User: The target is an EfeO-type cupredoxin-like domain-containing protein from Chloroflexota, possibly just one domain of it, and the binder is an 82-residue minibinder.

Target: MLKKSIFLLILVFLSACQSGGPSTKLTVELSDFAITPNQLSVPAGAEIQIKVVNNGTVEHNFYIMQYGVDVGDMFDEEDIANAYWEVDAQPDESVELSFTAPDQPGTYQIVCGMPGHLQAGMVGTLEVVK

Starting binder: SFYRRMRRFFQRLIRRFQEERAQGRRSAAELRQQAREDMREFMREQLLRGNGRESEREQRMMRSQMLSYQLAFEAMYARLAQ

Where does the binder sit?

Advisor: Its first and third helices lie against a site made largely of target loops, around F33, V58, M74 to E77 and G113 to G121. All structures and outcomes here are computed, not measured. Each mutant is compared with the parent sequence, the best design up to that point.

User: Is predicted binding preserved, improved or reduced following L71V?

Advisor: Greatly reduced. Binder L71, in helix 3, rests against target F33, and with valine no reliable complex emerges. The shorter side chain may fail to reach the ring.

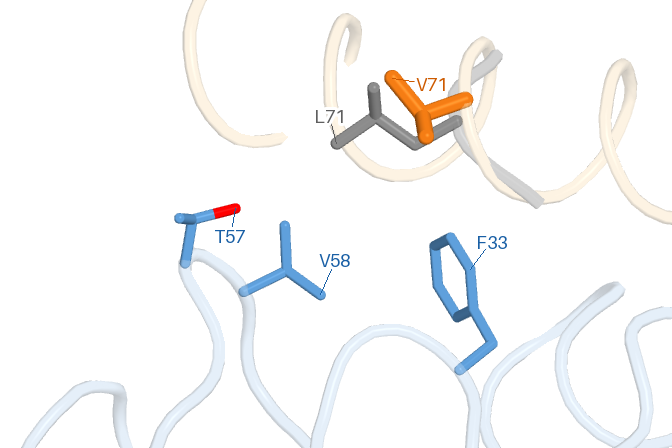
L71V near target F33, T57 and V58, with the old side chain gray, the new one orange and target residues blue. The close-ups each come from a single predicted structure, whose polar contacts are dashed; some don't hold up in repeat predictions, and the text doesn't count them.

User: Tell me whether R7L affects predicted binding.

Advisor: It doesn't appear to. In helix 1, R7 hydrogen-bonds to the backbone of target F75 and G113. Leucine instead lies against target F75, E77, I80 and P115, while binder Y3 picks up the G113 bond. The exchange seems even, and the parent stays.

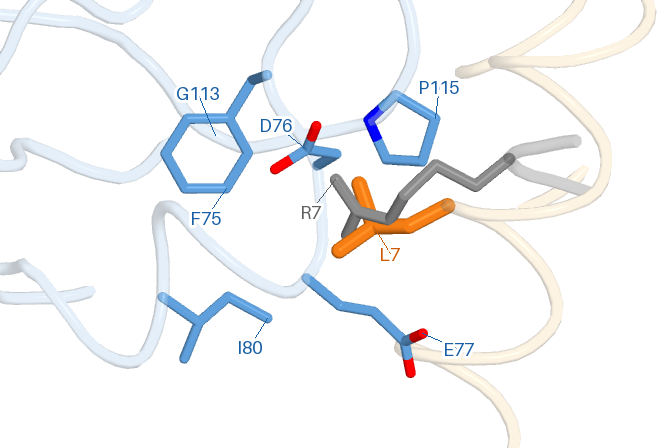
R7L beside target F75, D76, E77, I80, G113 and P115.

User: What is the verdict on L71R: a help, a hindrance or neither?

Advisor: Neither, really, in the predictions. Arginine keeps the contact with target F33 and adds a hydrogen bond to target T57. Its long stem probably stands in for leucine, but it is not adopted.

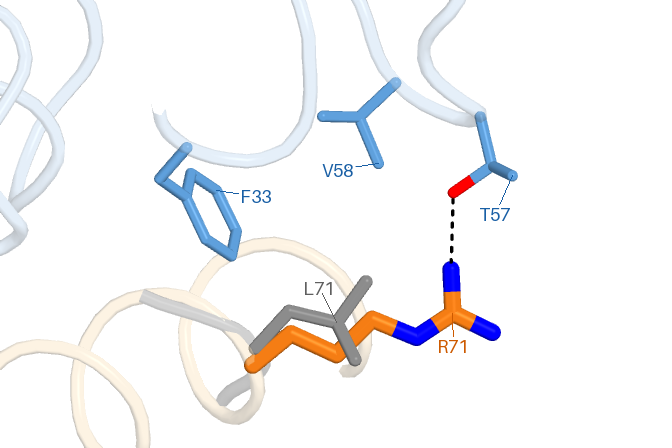
L71R beside target F33, T57 and V58.

User: Gain, loss or no change from R4K with R79E?

Advisor: A large predicted loss. Binder R4, in helix 1, forms a salt bridge with target E77, and R79, in helix 3, touches target A120. The mutant cannot be placed with confidence. Lysine keeps the charge and glutamate reverses it, making R79E the likelier cause, though the two are not separated.

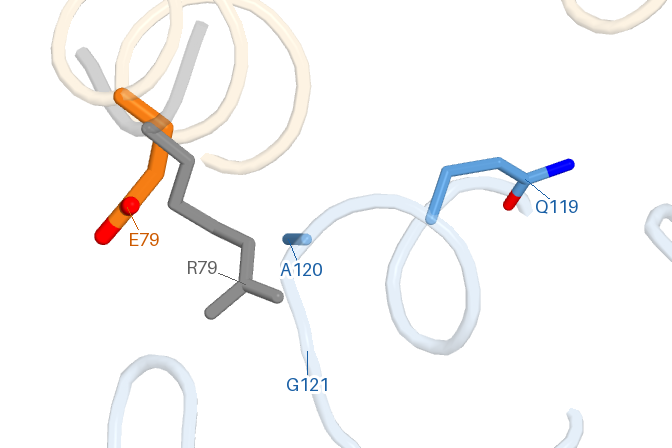
R79E near target Q119, A120 and G121.

User: Evaluate the effect of S68I on affinity.

Advisor: Predicted affinity falls sharply. S68, in helix 3, sits against target V58 and hydrogen-bonds to target H117. Isoleucine leaves the binding arrangement uncertain, perhaps because it is too bulky for that space.

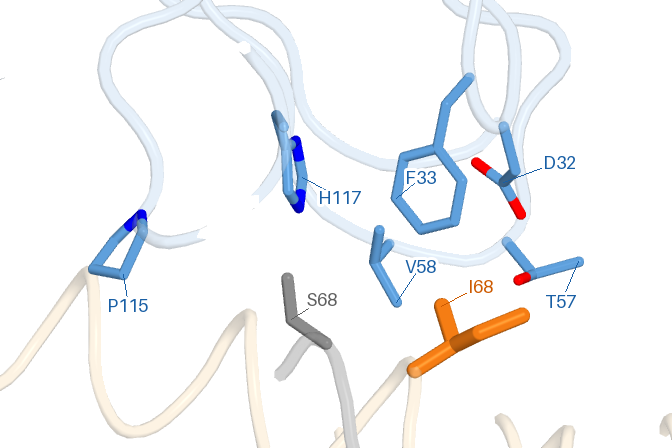
S68I near target D32, F33, T57, V58, P115 and H117.

User: Does R4N with F10W strengthen the binder's hold?

Advisor: No, modelled binding stays roughly where it was. Asparagine turns the salt bridge with target E77 into a hydrogen bond. Tryptophan, also in helix 1, keeps phenylalanine's contact with target G116 and reaches Q119. The pair is tolerated, but the parent is unchanged.

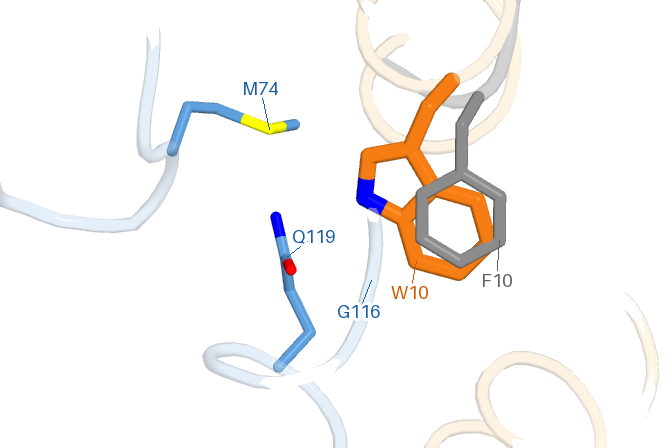
F10W beside target M74, G116 and Q119.

User: Is binding preserved, improved or reduced following S64N?

Advisor: Improved, by prediction. Neither residue at this helix 3 position makes lasting contact with the target, so the contacts don't explain it. This mutant becomes the parent sequence.

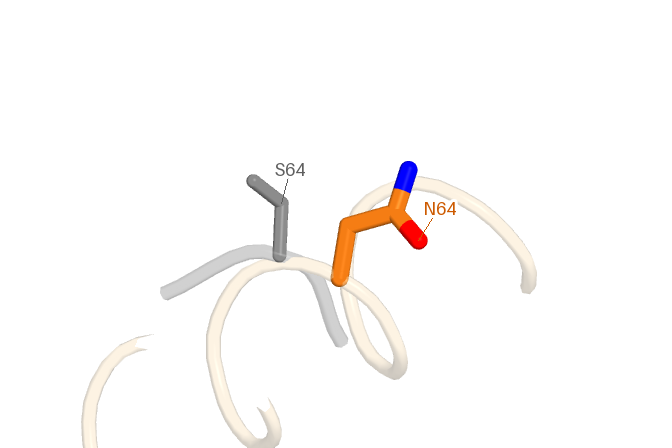
S64N, with no target residue close enough to draw.

User: Tell me whether L71F with R79K affects binding.

Advisor: It isn't predicted to. Phenylalanine still meets target F33 and adds D32, while lysine still meets target A120 and adds G121. Both plausibly preserve what matters, reach at 71 and a long, positive side chain at 79. Neither is carried forward.

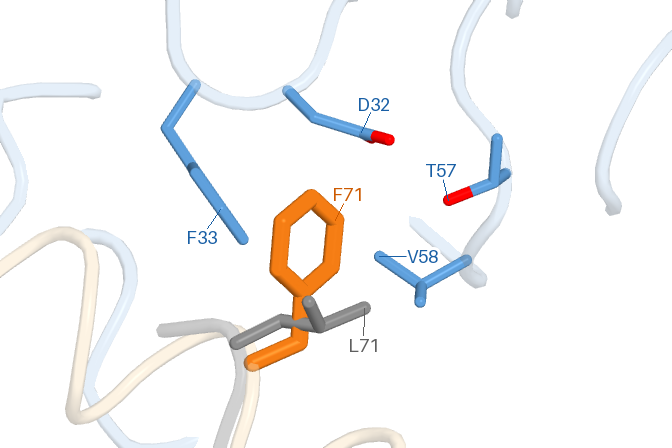
L71F beside target D32, F33, T57 and V58.

User: Is R79S a help, a hindrance or neither?

Advisor: A major hindrance in the model. Arginine reaches target A120, whereas serine yields no trustworthy placement of the binder. Losing length, charge or both could be responsible.

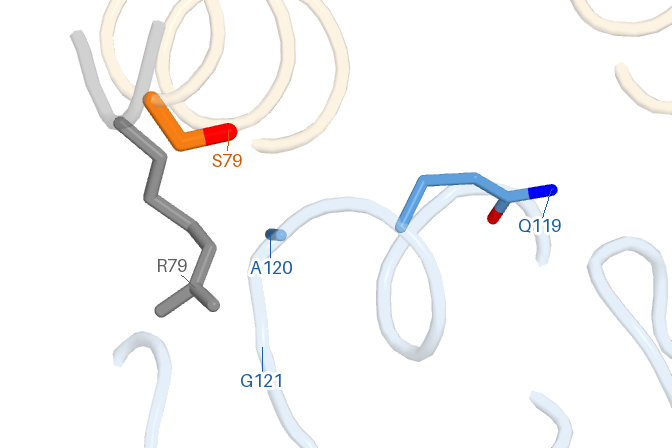
R79S near target Q119, A120 and G121.

User: Gain, loss or no change from S68A?

Advisor: A large predicted gain. Alanine keeps serine's contact with target V58, though binder A72 loses touch with target G116. Given the isoleucine result, this spot seems to suit something both small and nonpolar. A68 joins N64 in the parent sequence.

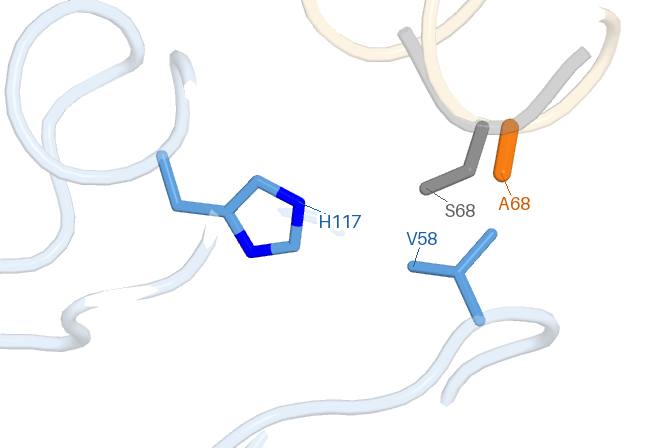
S68A beside target V58 and H117.

User: Evaluate the effect of R7L with Q11N.

Advisor: Predicted affinity increases. In this parent, R7 touches target P115, and Q11 only grazes target M74, F75 and P115. Leucine now covers F75, D76 and P115, and asparagine settles against M74 and hydrogen-bonds to the F75 backbone. Binder Y3 also gains contacts with target I80 and M114 and a bond to the G113 backbone.

R7L alone made little difference earlier, but in another parent, so Q11N cannot take sole credit. Both are carried forward.

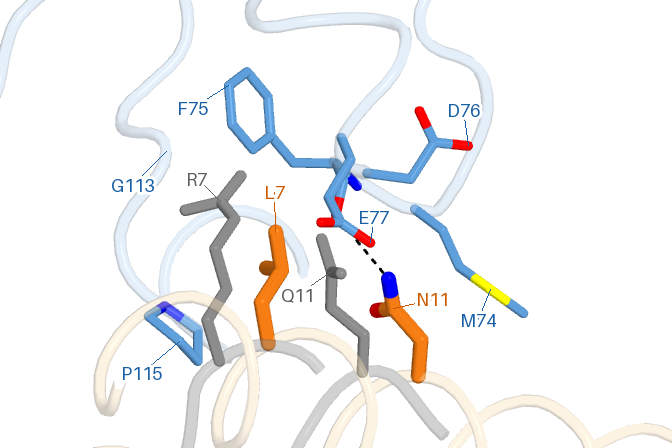
R7L and Q11N near target M74, F75, D76, E77, G113 and P115, with the old binder laid onto the new pose.

User: Does G50A with L80A strengthen the hold?

Advisor: No, predicted binding gets much weaker. Binder position 50, in a loop, has no steady target contact either way. L80, in helix 3, brushes target Q119, and alanine does not. Binder M76 and R79 also lose contact with target G116 and G121, respectively. The loop or the helix end may be disturbed, but the cause is unresolved.

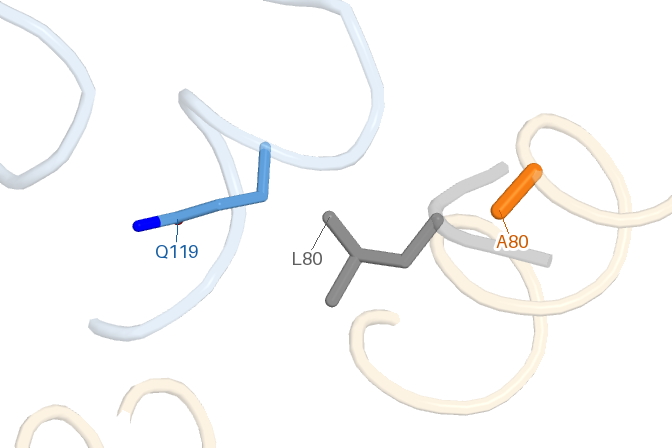
L80A near target Q119.

User: Is binding preserved, improved or reduced following M39Q?

Advisor: Greatly reduced, as modelled. Neither residue at this helix 2 position steadily touches the target, yet binder F10 and M76 both lose contact with target G116. Methionine may support the binding helices in a way that polar glutamine cannot.

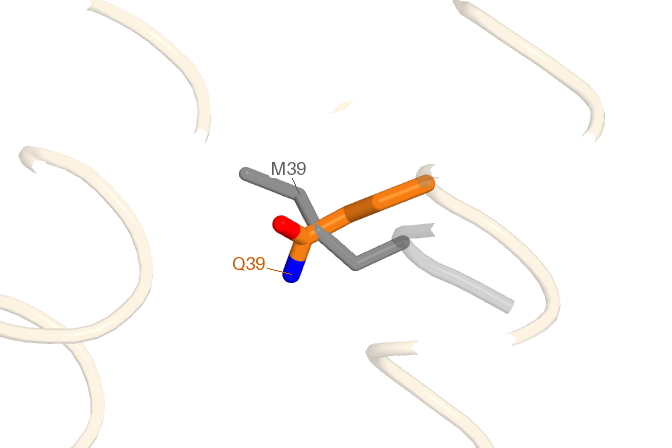
M39Q, with the old binder laid onto the new pose and no target residue close enough to draw.

User: Tell me whether I14E with A72G affects binding.

Advisor: It seems to: predicted binding weakens greatly. In helix 1, glutamate keeps isoleucine's contacts with target M74 and Q119 and adds a hydrogen bond to Q119. In helix 3, alanine rests on target F33, which glycine merely skims. A charge beside methionine could be costly, as could a helix-loosening glycine, and the pair doesn't show which.

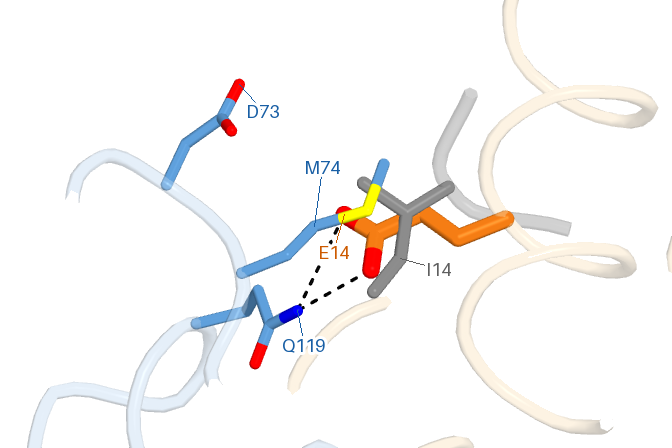
I14E beside target D73, M74 and Q119.

User: And R79Q: a help, a hindrance or neither?

Advisor: A large predicted hindrance. Arginine spans target A120 and G121, while glutamine keeps only A120. Of the replacements here, only lysine appears in a mutant that holds up, suggesting that length and positive charge matter.

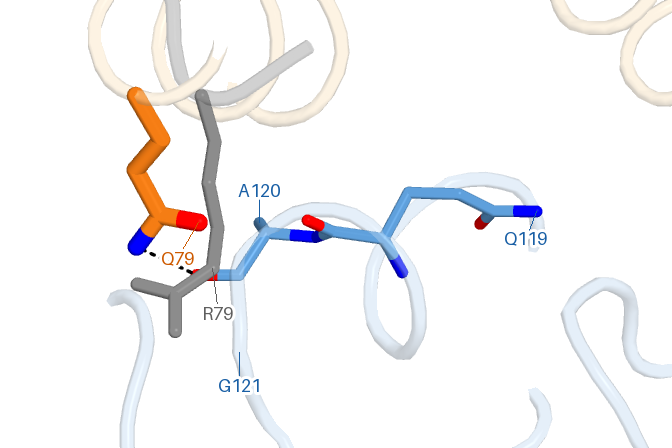
R79Q beside target Q119, A120 and G121.

User: Gain, loss or no change from F10H?

Advisor: A large predicted loss. Phenylalanine lies over target P115 and G116. Histidine keeps P115 and hydrogen-bonds to the G116 backbone, but binder Y3, Q18 and R79 each lose a contact. Since tryptophan was tolerated alongside R4N, a large, mostly nonpolar ring probably suits this patch better.

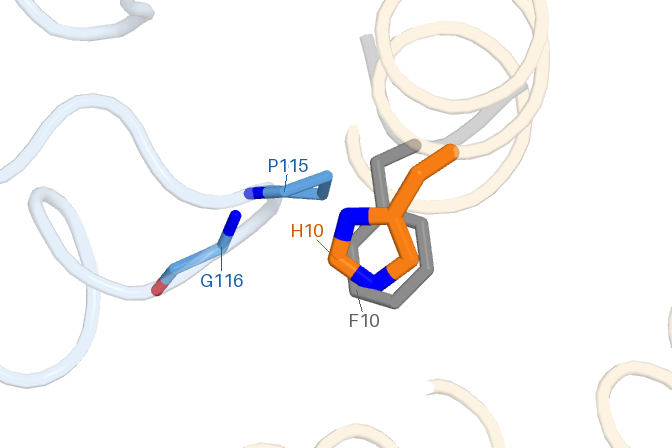
F10H beside target P115 and G116.

User: Which design comes out best overall?

Advisor: The parent sequence carrying R7L, Q11N, S64N and S68A. It is predicted to bind far better than the start, with a confidently modelled interface.

Final binder: SFYRRMLRFFNRLIRRFQEERAQGRRSAAELRQQAREDMREFMREQLLRGNGRESEREQRMMRNQMLAYQLAFEAMYARLAQ

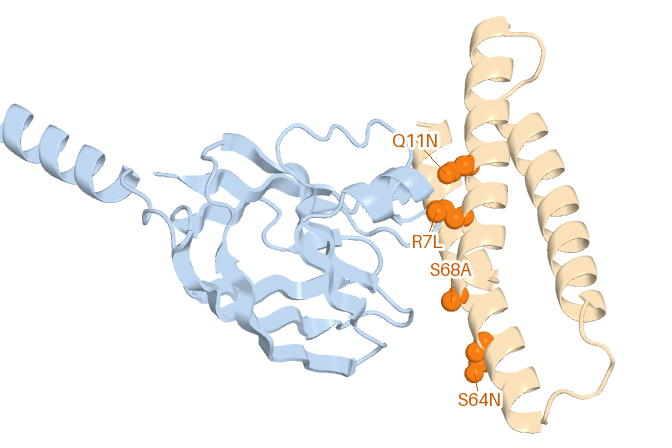
The final complex, with the target pale blue, the binder pale orange and side chains that differ from the start as orange spheres.

User: What does this target want from a binder?

Advisor: On helix 3, the predictions favor alanine at 68 against target V58, a side chain at 71 long enough to reach target F33, and a long, positive residue at 79 by target A120 and G121. Binder A72 and A75 also rest on F33.

On helix 1, they favor a large aromatic at 10 over target P115 and G116, and L7 together with N11 along target M74 to D76. Binder Y3 bonds to the target's G113 backbone, I14 meets M74 and Q119, and R4 and R8 pair with E77, although R4's salt bridge looks replaceable. Away from the interface, they favor M39 and N64.

They disfavor isoleucine at 68, valine at 71, serine or glutamine at 79 and histidine at 10, as well as the pairs R4K with R79E, G50A with L80A, and I14E with A72G. An added hydrogen bond does not by itself bring a predicted gain.